Side-chain substitutions in an antibody Fv designed against a DUF6898 protein

The target is a DUF6898 domain-containing protein from Rhodospirillaceae, and the sequence used here may be just one domain of it.

Target sequence: MARHQDPQPDTVLFEFVYQGAFVRVSAIDPQTNTEVRMVGDPNLSRESLKAAALRKLIWVMRRDGKLR

The binder is an antibody Fv, which starts as: VH: EVQLVESGGGLVKPGGSLRLSCAASGYSFIMGNIHWVRQAPGKGLEWIGYIDPDEDETHYNEKFKTRFTISVDKAKNSAYLQMNSLRAEDTAVYYCTRGDYAHIALDYWGQGTLVTVSS VL: DIQMTQSPSSLSASVGDRVTITCRASEDVDDYLAWYQQKPGKVPKLLIYDASKLQTGVPSRFSGTGSGTDYTLTISSLQPEDVATYFCQQMYSLPFTFGQGTKLEIK

This is the structural model for those sequences.
Amino acid sequence: MARHQDPQPDTVLFEFVYQGAFVRVSAIDPQTNTEVRMVGDPNLSRESLKAAALRKLIWVMRRDGKLR
Amino acid sequence: EVQLVESGGGLVKPGGSLRLSCAASGYSFIMGNIHWVRQAPGKGLEWIGYIDPDEDETHYNEKFKTRFTISVDKAKNSAYLQMNSLRAEDTAVYYCTRGDYAHIALDYWGQGTLVTVSS
Amino acid sequence: DIQMTQSPSSLSASVGDRVTITCRASEDVDDYLAWYQQKPGKVPKLLIYDASKLQTGVPSRFSGTGSGTDYTLTISSLQPEDVATYFCQQMYSLPFTFGQGTKLEIK
Repeated sequence: MARHQDPQPDTVLFEFVYQGAFVRVSAIDPQTNTEVRMVGDPNLSRESLKAAALRKLIWVMRRDGKLR
Repeated sequence: EVQLVESGGGLVKPGGSLRLSCAASGYSFIMGNIHWVRQAPGKGLEWIGYIDPDEDETHYNEKFKTRFTISVDKAKNSAYLQMNSLRAEDTAVYYCTRGDYAHIALDYWGQGTLVTVSS
Repeated sequence: DIQMTQSPSSLSASVGDRVTITCRASEDVDDYLAWYQQKPGKVPKLLIYDASKLQTGVPSRFSGTGSGTDYTLTISSLQPEDVATYFCQQMYSLPFTFGQGTKLEIK
């Protein structure tokens, strides 16, 4: 499997689905098709939620040996 | 306030099994990971593994993977560490601790539960 | 496995001293490094995450520096309540290993 640089915030795709007491946040790296999902606090800003989801994406990709 | 409470420790003979519990409260259980860490008396910290309760996904220190199993019961906001084929060197205080993806660190720790493996 | 080596293993210092504890990783851990304090008879407590970021509620006399393989925890002016064992941990790659600890005592 080819190893990649850390995904940059402006290249990562984010989705938000608000479900009352929760917000589901997805982060997708289109270069590797790696997708992570997390449950967040809907009262936090989208920027805070994006930051957390991005960190999960990077951490998961590193855990799985996909990053340099 | 976030709380993690371990239970289930005790005295067990070598070769035996024990299941530890970790009851979580004060946050949405599926928002954080649960890690297990142990500390032998007078020694350092040793990371065992973690579970992402939202994904129901586990990752282990390979040292423990054949003998220890981490699981969750989301309905009870609880995580478990099943320990099999216990040895004297498994004698330790076992902690459950929370990780989140914003702070890539173990930010809340339980009080620990002592496991003693002795003849 | 990434080995985390702390130094010194123990030290004694006086109240008011500047104390430094180092942590060396066998591989680059890209600032995925945390510091924990364990006071005698107590459970570990997070002090620093992301190598240099102070956890909420931790006194500002604690700071973290470093990058790559070399990281340092500094206490700018040692206080009596800082008697503890300090651990670093990398969370860069599995298994998420700890250093062996540094025991800090007051002279």

The site has a helical part, carrying Arg55, Lys56, Ile58, Trp59, Arg62 and Arg63, and a strand part, carrying Phe22, Arg24 and Glu35 through Gly40, with Asp41 in the adjoining loop. It thus mixes positive charge with hydrophobic side chains.

Binder residues take the prefix H: (heavy chain) or L: (light chain), and target residues take none. Numbering runs sequentially along each chain and follows no antibody scheme. Each variant is made from, and compared with, the best design so far, called the parent. However plausible they look, all the structures and binding effects described here are computed, not measured.

Variant 1. L:Y32Q replaces a CDR-L1 tyrosine that grazes Arg55, Ile58 and Arg62, and L:L94T replaces a CDR-L3 leucine resting against Arg63. Together they have a neutral predicted influence on binding, and the starting design remains the parent. Neither new residue keeps a steady hold on the target. The hydrogen bond from H:Tyr50 to Arg63 and the salt bridge from L:Asp30 to Arg62 also go. Gains elsewhere may compensate: H:Asp54 meets Val39, H:Ile104 meets Arg55, and L:Tyr92 adds a backbone hydrogen bond with Arg62.

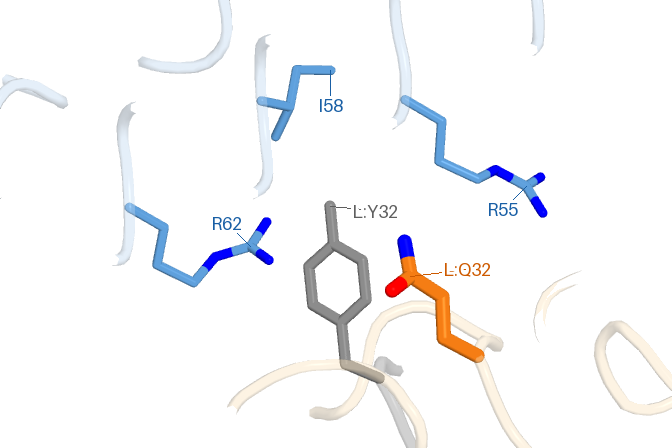
L:Y32Q beside Arg55, Ile58 and Arg62, with the old side chain gray, the new one orange and target residues blue. The close-ups each come from a single predicted structure, whose polar contacts are dashed; the description keeps to bonds found in a majority of the models.

Variant 2. H:I30L alters a CDR-H1 residue lying on Val39, and H:D54E lengthens a CDR-H2 acid paired with Arg24. The pair is expected to strengthen the complex, and this variant becomes the parent. H:Leu30 still lies on Val39. H:Glu54 keeps the salt bridge and now also fits against Arg37, Met38 and Val39, while its neighbor H:Glu55 gains a hydrogen bond to the Arg37 backbone. Glutamate's extra methylene probably lets it lie along the strand while still reaching its charged partner, although the two substitutions are not tested separately.

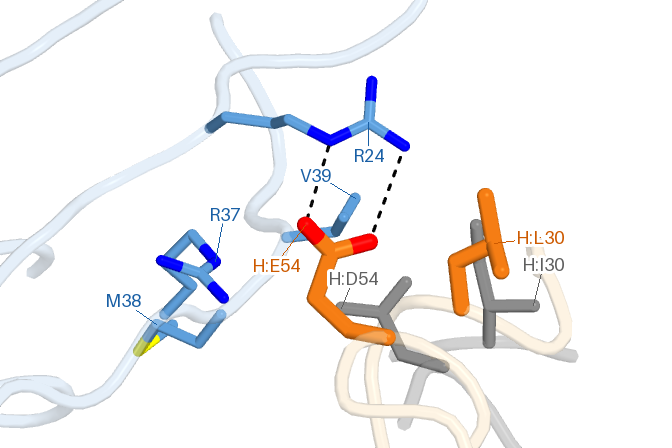
H:D54E and H:I30L with target residues Arg24, Arg37, Met38 and Val39.

Variant 3. H:D52Y and H:E55Q replace two CDR-H2 acids that both form salt bridges with Lys56. H:Glu55 also pairs with Arg37 and hydrogen-bonds to its backbone. Predicted binding goes down sharply, so the parent stays. The variant cannot be placed reliably on the target, which leaves no new contacts to interpret. Removing both negative charges beside Lys56 is a likely cause, and the bulk of tyrosine may add to the cost.

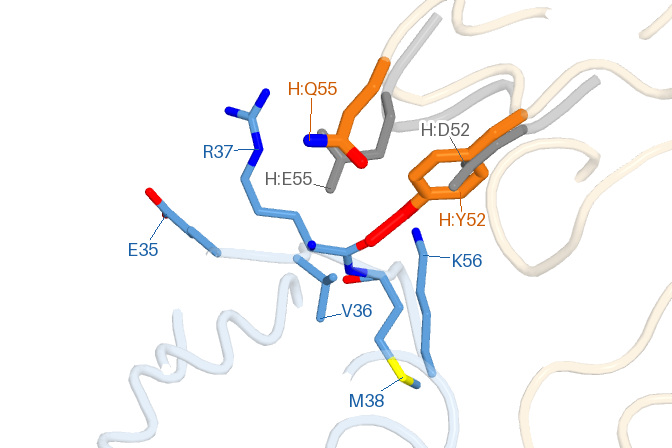
H:D52Y and H:E55Q with target residues Glu35 through Met38 and Lys56.

Variant 4. H:L30Q puts a polar side chain where leucine touches Val39, and H:E57Q removes the charge from a CDR-H2 glutamate paired with Arg63. With both applied, binding is predicted to be reduced, and neither is kept. H:Gln30 still touches Val39, but H:Gln57 only brushes Arg63. The cost could come from setting an amide against a hydrophobic valine, from losing the salt bridge, or from both.

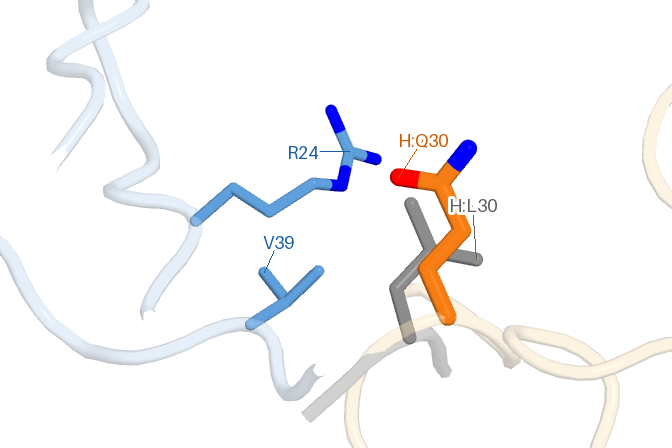
H:L30Q with target residues Arg24 and Val39.

Variant 5. H:F29I changes a CDR-H1 phenylalanine that has no stable contact with the target. Of the parent and the variant, the better predicted binder is the variant, which becomes the new parent. H:Ile29 has no stable contact either, so the contacts do not explain the gain, even though it belongs to this substitution alone. One possibility is that the smaller side chain changes how the loop sits and presents its neighbors.

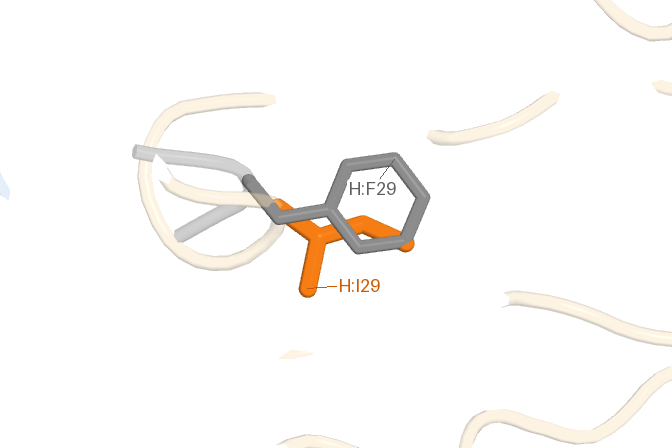
H:F29I, with no target residue near enough to be drawn.

Variant 6. H:E54D shortens the glutamate that pairs with Arg24 and lies against Arg24, Arg37 and Val39. L:Y92W replaces a CDR-L3 tyrosine that both leans on Arg62 and hydrogen-bonds to it. These substitutions are predicted to disfavor binding and are dropped. H:Asp54 retains only the salt bridge, and L:Trp92 touches Arg62 without the hydrogen bond. The lost strand packing mirrors variant 2 and suggests that reach matters at H:54, though the tryptophan may share the blame.

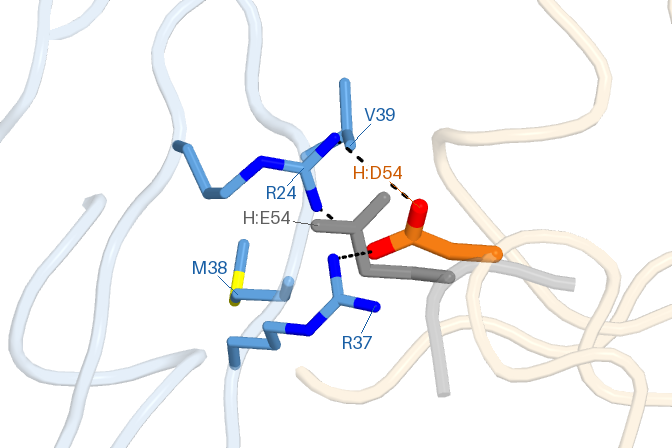
H:E54D with target residues Arg24, Arg37, Met38 and Val39.

Variant 7. H:E57R reverses the charge that pairs with Arg63, and L:F96Y adds a hydroxyl to a CDR-L3 ring resting on Trp59. The pair is expected to leave the complex about as strong as before, so the parent is retained. L:Tyr96 stays on Trp59. H:Arg57 sits near the like charge of Arg63 but finds a salt bridge with Asp64. Meanwhile H:Glu55 loses both its bonds to Arg37, and H:Glu54 its packing against Arg24. The new ion pair may offset these costs.

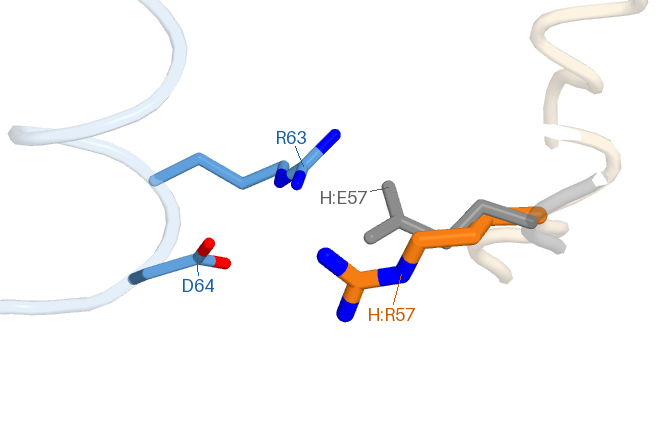
H:E57R with target residues Arg63 and Asp64.

Variant 8. H:L30F enlarges the residue on Val39, and H:Y50L replaces a CDR-H2 tyrosine that lies against Trp59 and hydrogen-bonds to Arg63. Computed binding falls steeply, and the parent stands. H:Phe30 still meets Val39, but H:Leu50 has no lasting contact with the target. L:Tyr32 also leaves Trp59 and gains a hydrogen bond to Arg62. Thinner packing around Trp59 is a plausible cause, although the ring at H:30 may contribute.

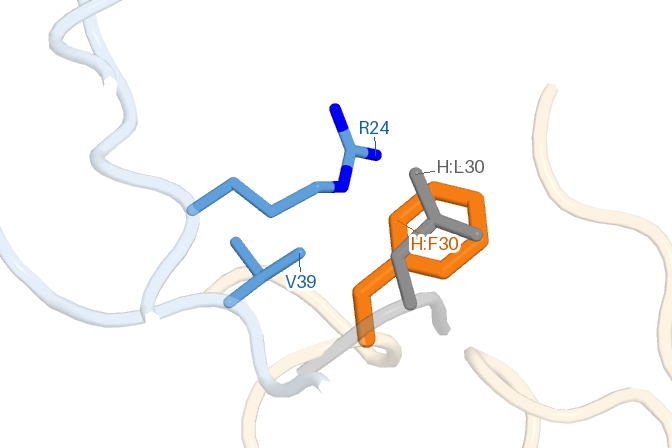
H:L30F with target residues Arg24 and Val39.

Variant 9. H:L30Y replaces the leucine on Val39, and H:E57R again replaces the acid paired with Arg63. With these applied, modelled binding is reduced, and the variant is set aside. H:Tyr30 touches Val39, and H:Arg57 again pairs with Asp64 while lying near Arg63. H:Glu54 and H:Glu55 suffer the same losses as in variant 7, though H:Glu55 now pairs with Arg63. Because that earlier variant is neutral, suspicion falls on the bulky tyrosine at H:30, with the caveat that L:F96Y is absent here.

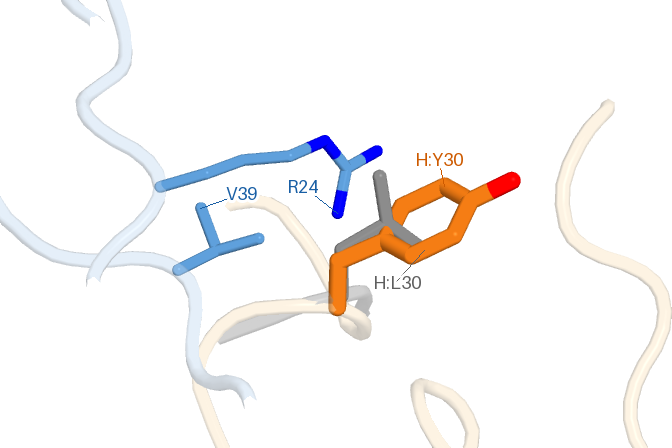
H:L30Y with target residues Arg24 and Val39.

Variant 10. H:D52M exchanges an aspartate paired with Lys56 for a longer, uncharged side chain. Of the two designs, the parent is predicted to bind better, and it is kept. H:Met52 only skims Lys56, Val60 and Arg63. H:Glu54 comes off Val39 and H:Glu55 loses its salbridge partner Arg37, while L:Tyr32 gains a hydrogen bond to Arg62. This single substitution isolates the value of H:Asp52. In keeping with variant 3, the small acid probably both complements Lys56 and helps seat the loop.

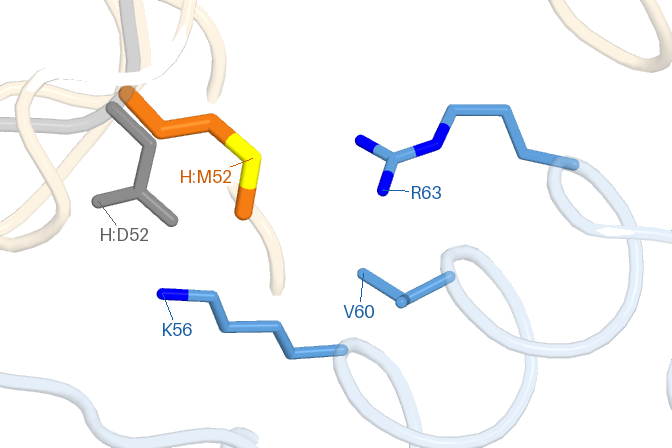
H:D52M with target residues Lys56, Val60 and Arg63.

Variant 11. H:L30I returns the residue on Val39 to isoleucine, and L:Y92H replaces the tyrosine that touches and hydrogen-bonds to Arg62. Together they are predicted to favor binding, and the variant becomes the parent. H:Ile30 reaches Phe22 as well as Val39, and H:Met31 gains contact with Gly40. H:Glu54 adds a salt bridge and a backbone hydrogen bond with Arg37. L:His92 makes only glancing contact with Arg62 and Arg63, so a closer fit on the strands is the likelier explanation, but neither substitution can be credited alone.

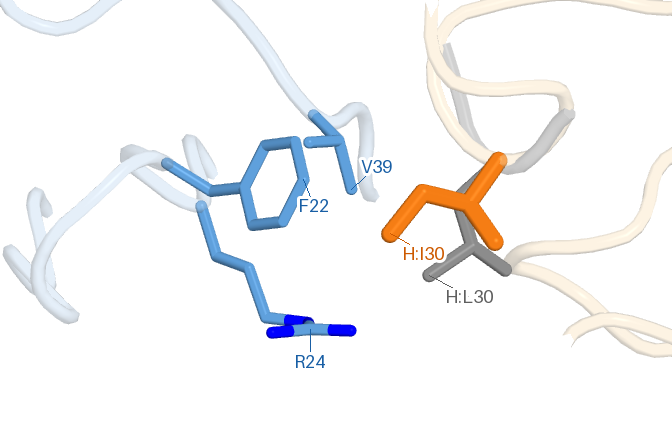
H:L30I with target residues Phe22, Arg24 and Val39.

Variant 12. L:D50A removes a CDR-L2 carboxylate that forms a salt bridge with Arg55. It is expected to leave binding essentially unchanged and is not carried forward. L:Ala50 makes no steady contact, but L:Lys53 also ceases to lie close to the like charge of Arg55. Losing an attraction and a repulsion together may roughly cancel, a reminder to judge a salt bridge along with its surroundings.

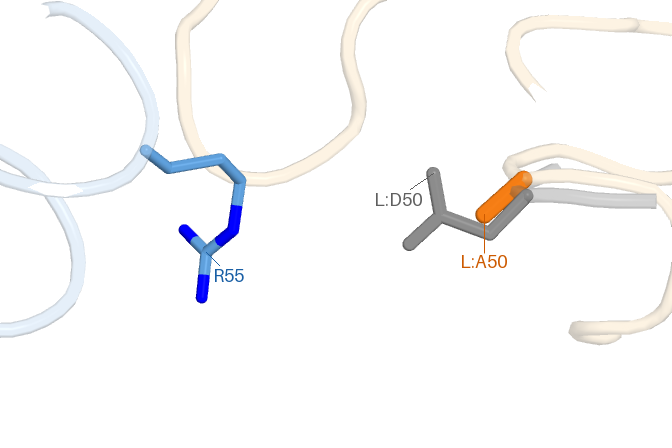
L:D50A with target residue Arg55.

Variant 13. H:S28M and H:I30W enlarge two CDR-H1 residues, the serine touching Phe22 and the isoleucine touching Phe22 and Val39. Predicted binding goes down, and the parent stays. Both new side chains keep those partners, but H:Met31 loses Phe22, and H:Glu54 loses its packing against Arg24 and its backbone hydrogen bond with Arg37. The added bulk seems to displace neighbors without finding new partners of its own.

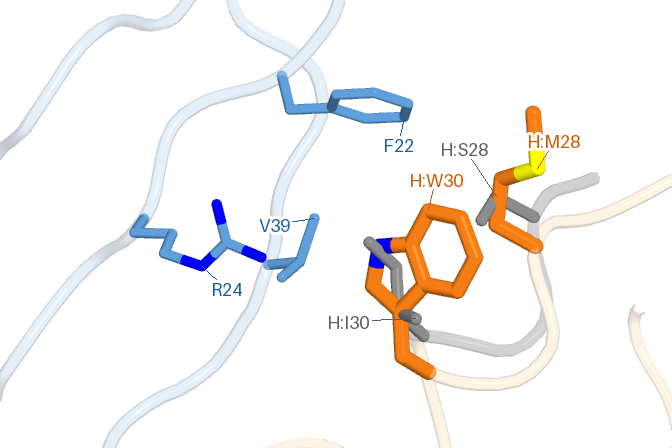
H:I30W and H:S28M with target residues Phe22, Arg24 and Val39.

Variant 14. H:M31R replaces a CDR-H1 methionine spread across Phe22, Val39, Gly40 and Asp41. H:E54D shortens the glutamate engaging Arg24, Arg37 and Val39. With both applied, binding is expected to weaken, and neither is adopted. H:Arg31 touches only Val39 and Asp41, and forms no salt bridge with that acid. H:Asp54 is again left with just its bridge to Arg24. Each side chain covers less of the target, so either could account for the decline.

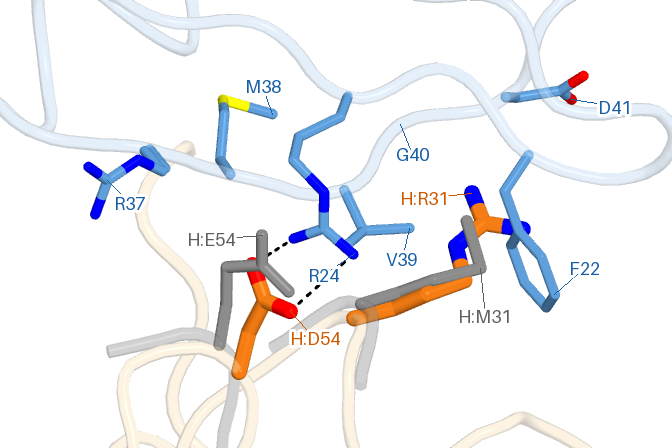
H:E54D and H:M31R with target residues Phe22, Arg24 and Arg37 through Asp41.

Variant 15. In CDR-L3, L:M91V changes a residue that has a backbone hydrogen bond with Trp59, and L:L94W enlarges the leucine against Arg63. Between parent and variant, the prediction favors the parent. L:Val91 keeps the backbone bond, and L:Trp94 touches both Trp59 and Arg63. H:Glu54 gains contact with Met38, and H:Ile104 with Arg55. However, H:Tyr50 loses its hold on Trp59 and Arg63, and H:Glu54 its salt bridge with Arg37. The new indole may crowd H:Tyr50 out, although an effect of the valine cannot be excluded.

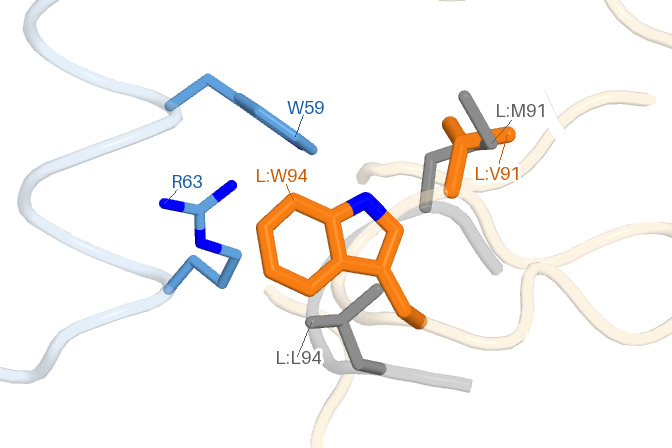
L:L94W and L:M91V with target residues Trp59 and Arg63.

The best design overall is variant 11, which is predicted to bind far better than the start. It carries H:F29I, H:D54E and L:Y92H, with H:30 back at its original isoleucine.

Final sequence: VH: EVQLVESGGGLVKPGGSLRLSCAASGYSIIMGNIHWVRQAPGKGLEWIGYIDPEEDETHYNEKFKTRFTISVDKAKNSAYLQMNSLRAEDTAVYYCTRGDYAHIALDYWGQGTLVTVSS VL: DIQMTQSPSSLSASVGDRVTITCRASEDVDDYLAWYQQKPGKVPKLLIYDASKLQTGVPSRFSGTGSGTDYTLTISSLQPEDVATYFCQQMHSLPFTFGQGTKLEIK

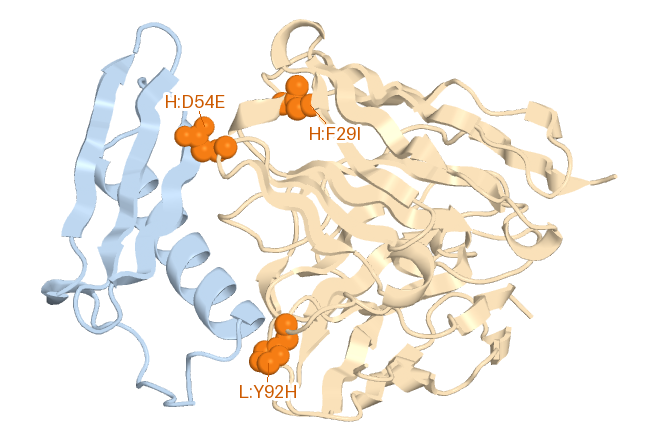
The whole final complex, with the target pale blue, the binder pale orange and the side chains that differ from the start as orange spheres.

Against this target, the predictions favor an acidic CDR-H2 whose side-chain lengths suit their partners: aspartate at H:52 for Lys56, glutamate at H:54 for Arg24 and Arg37, and probably glutamate at H:55 between Arg37 and Lys56. Other salt bridges look more negotiable, since L:Asp50 can be removed and H:57 accepts arginine in one combination.

On the strands, they favor moderately sized hydrophobic side chains, with H:Ile30 and H:Met31 covering Phe22 and Val39 and isoleucine beside them at H:29. On the helical part, the best model surrounds Trp59 with H:Tyr50, H:Tyr101, H:Ile104, L:Tyr32 and L:Phe96.

The predictions argue against bulky uncharged residues at H:52, a shortened acid at H:54, aromatic residues or glutamine at H:30, and changes that take H:Tyr50 off Trp59. Only the first of these warnings is backed by a substitution made alone, so the others are less certain.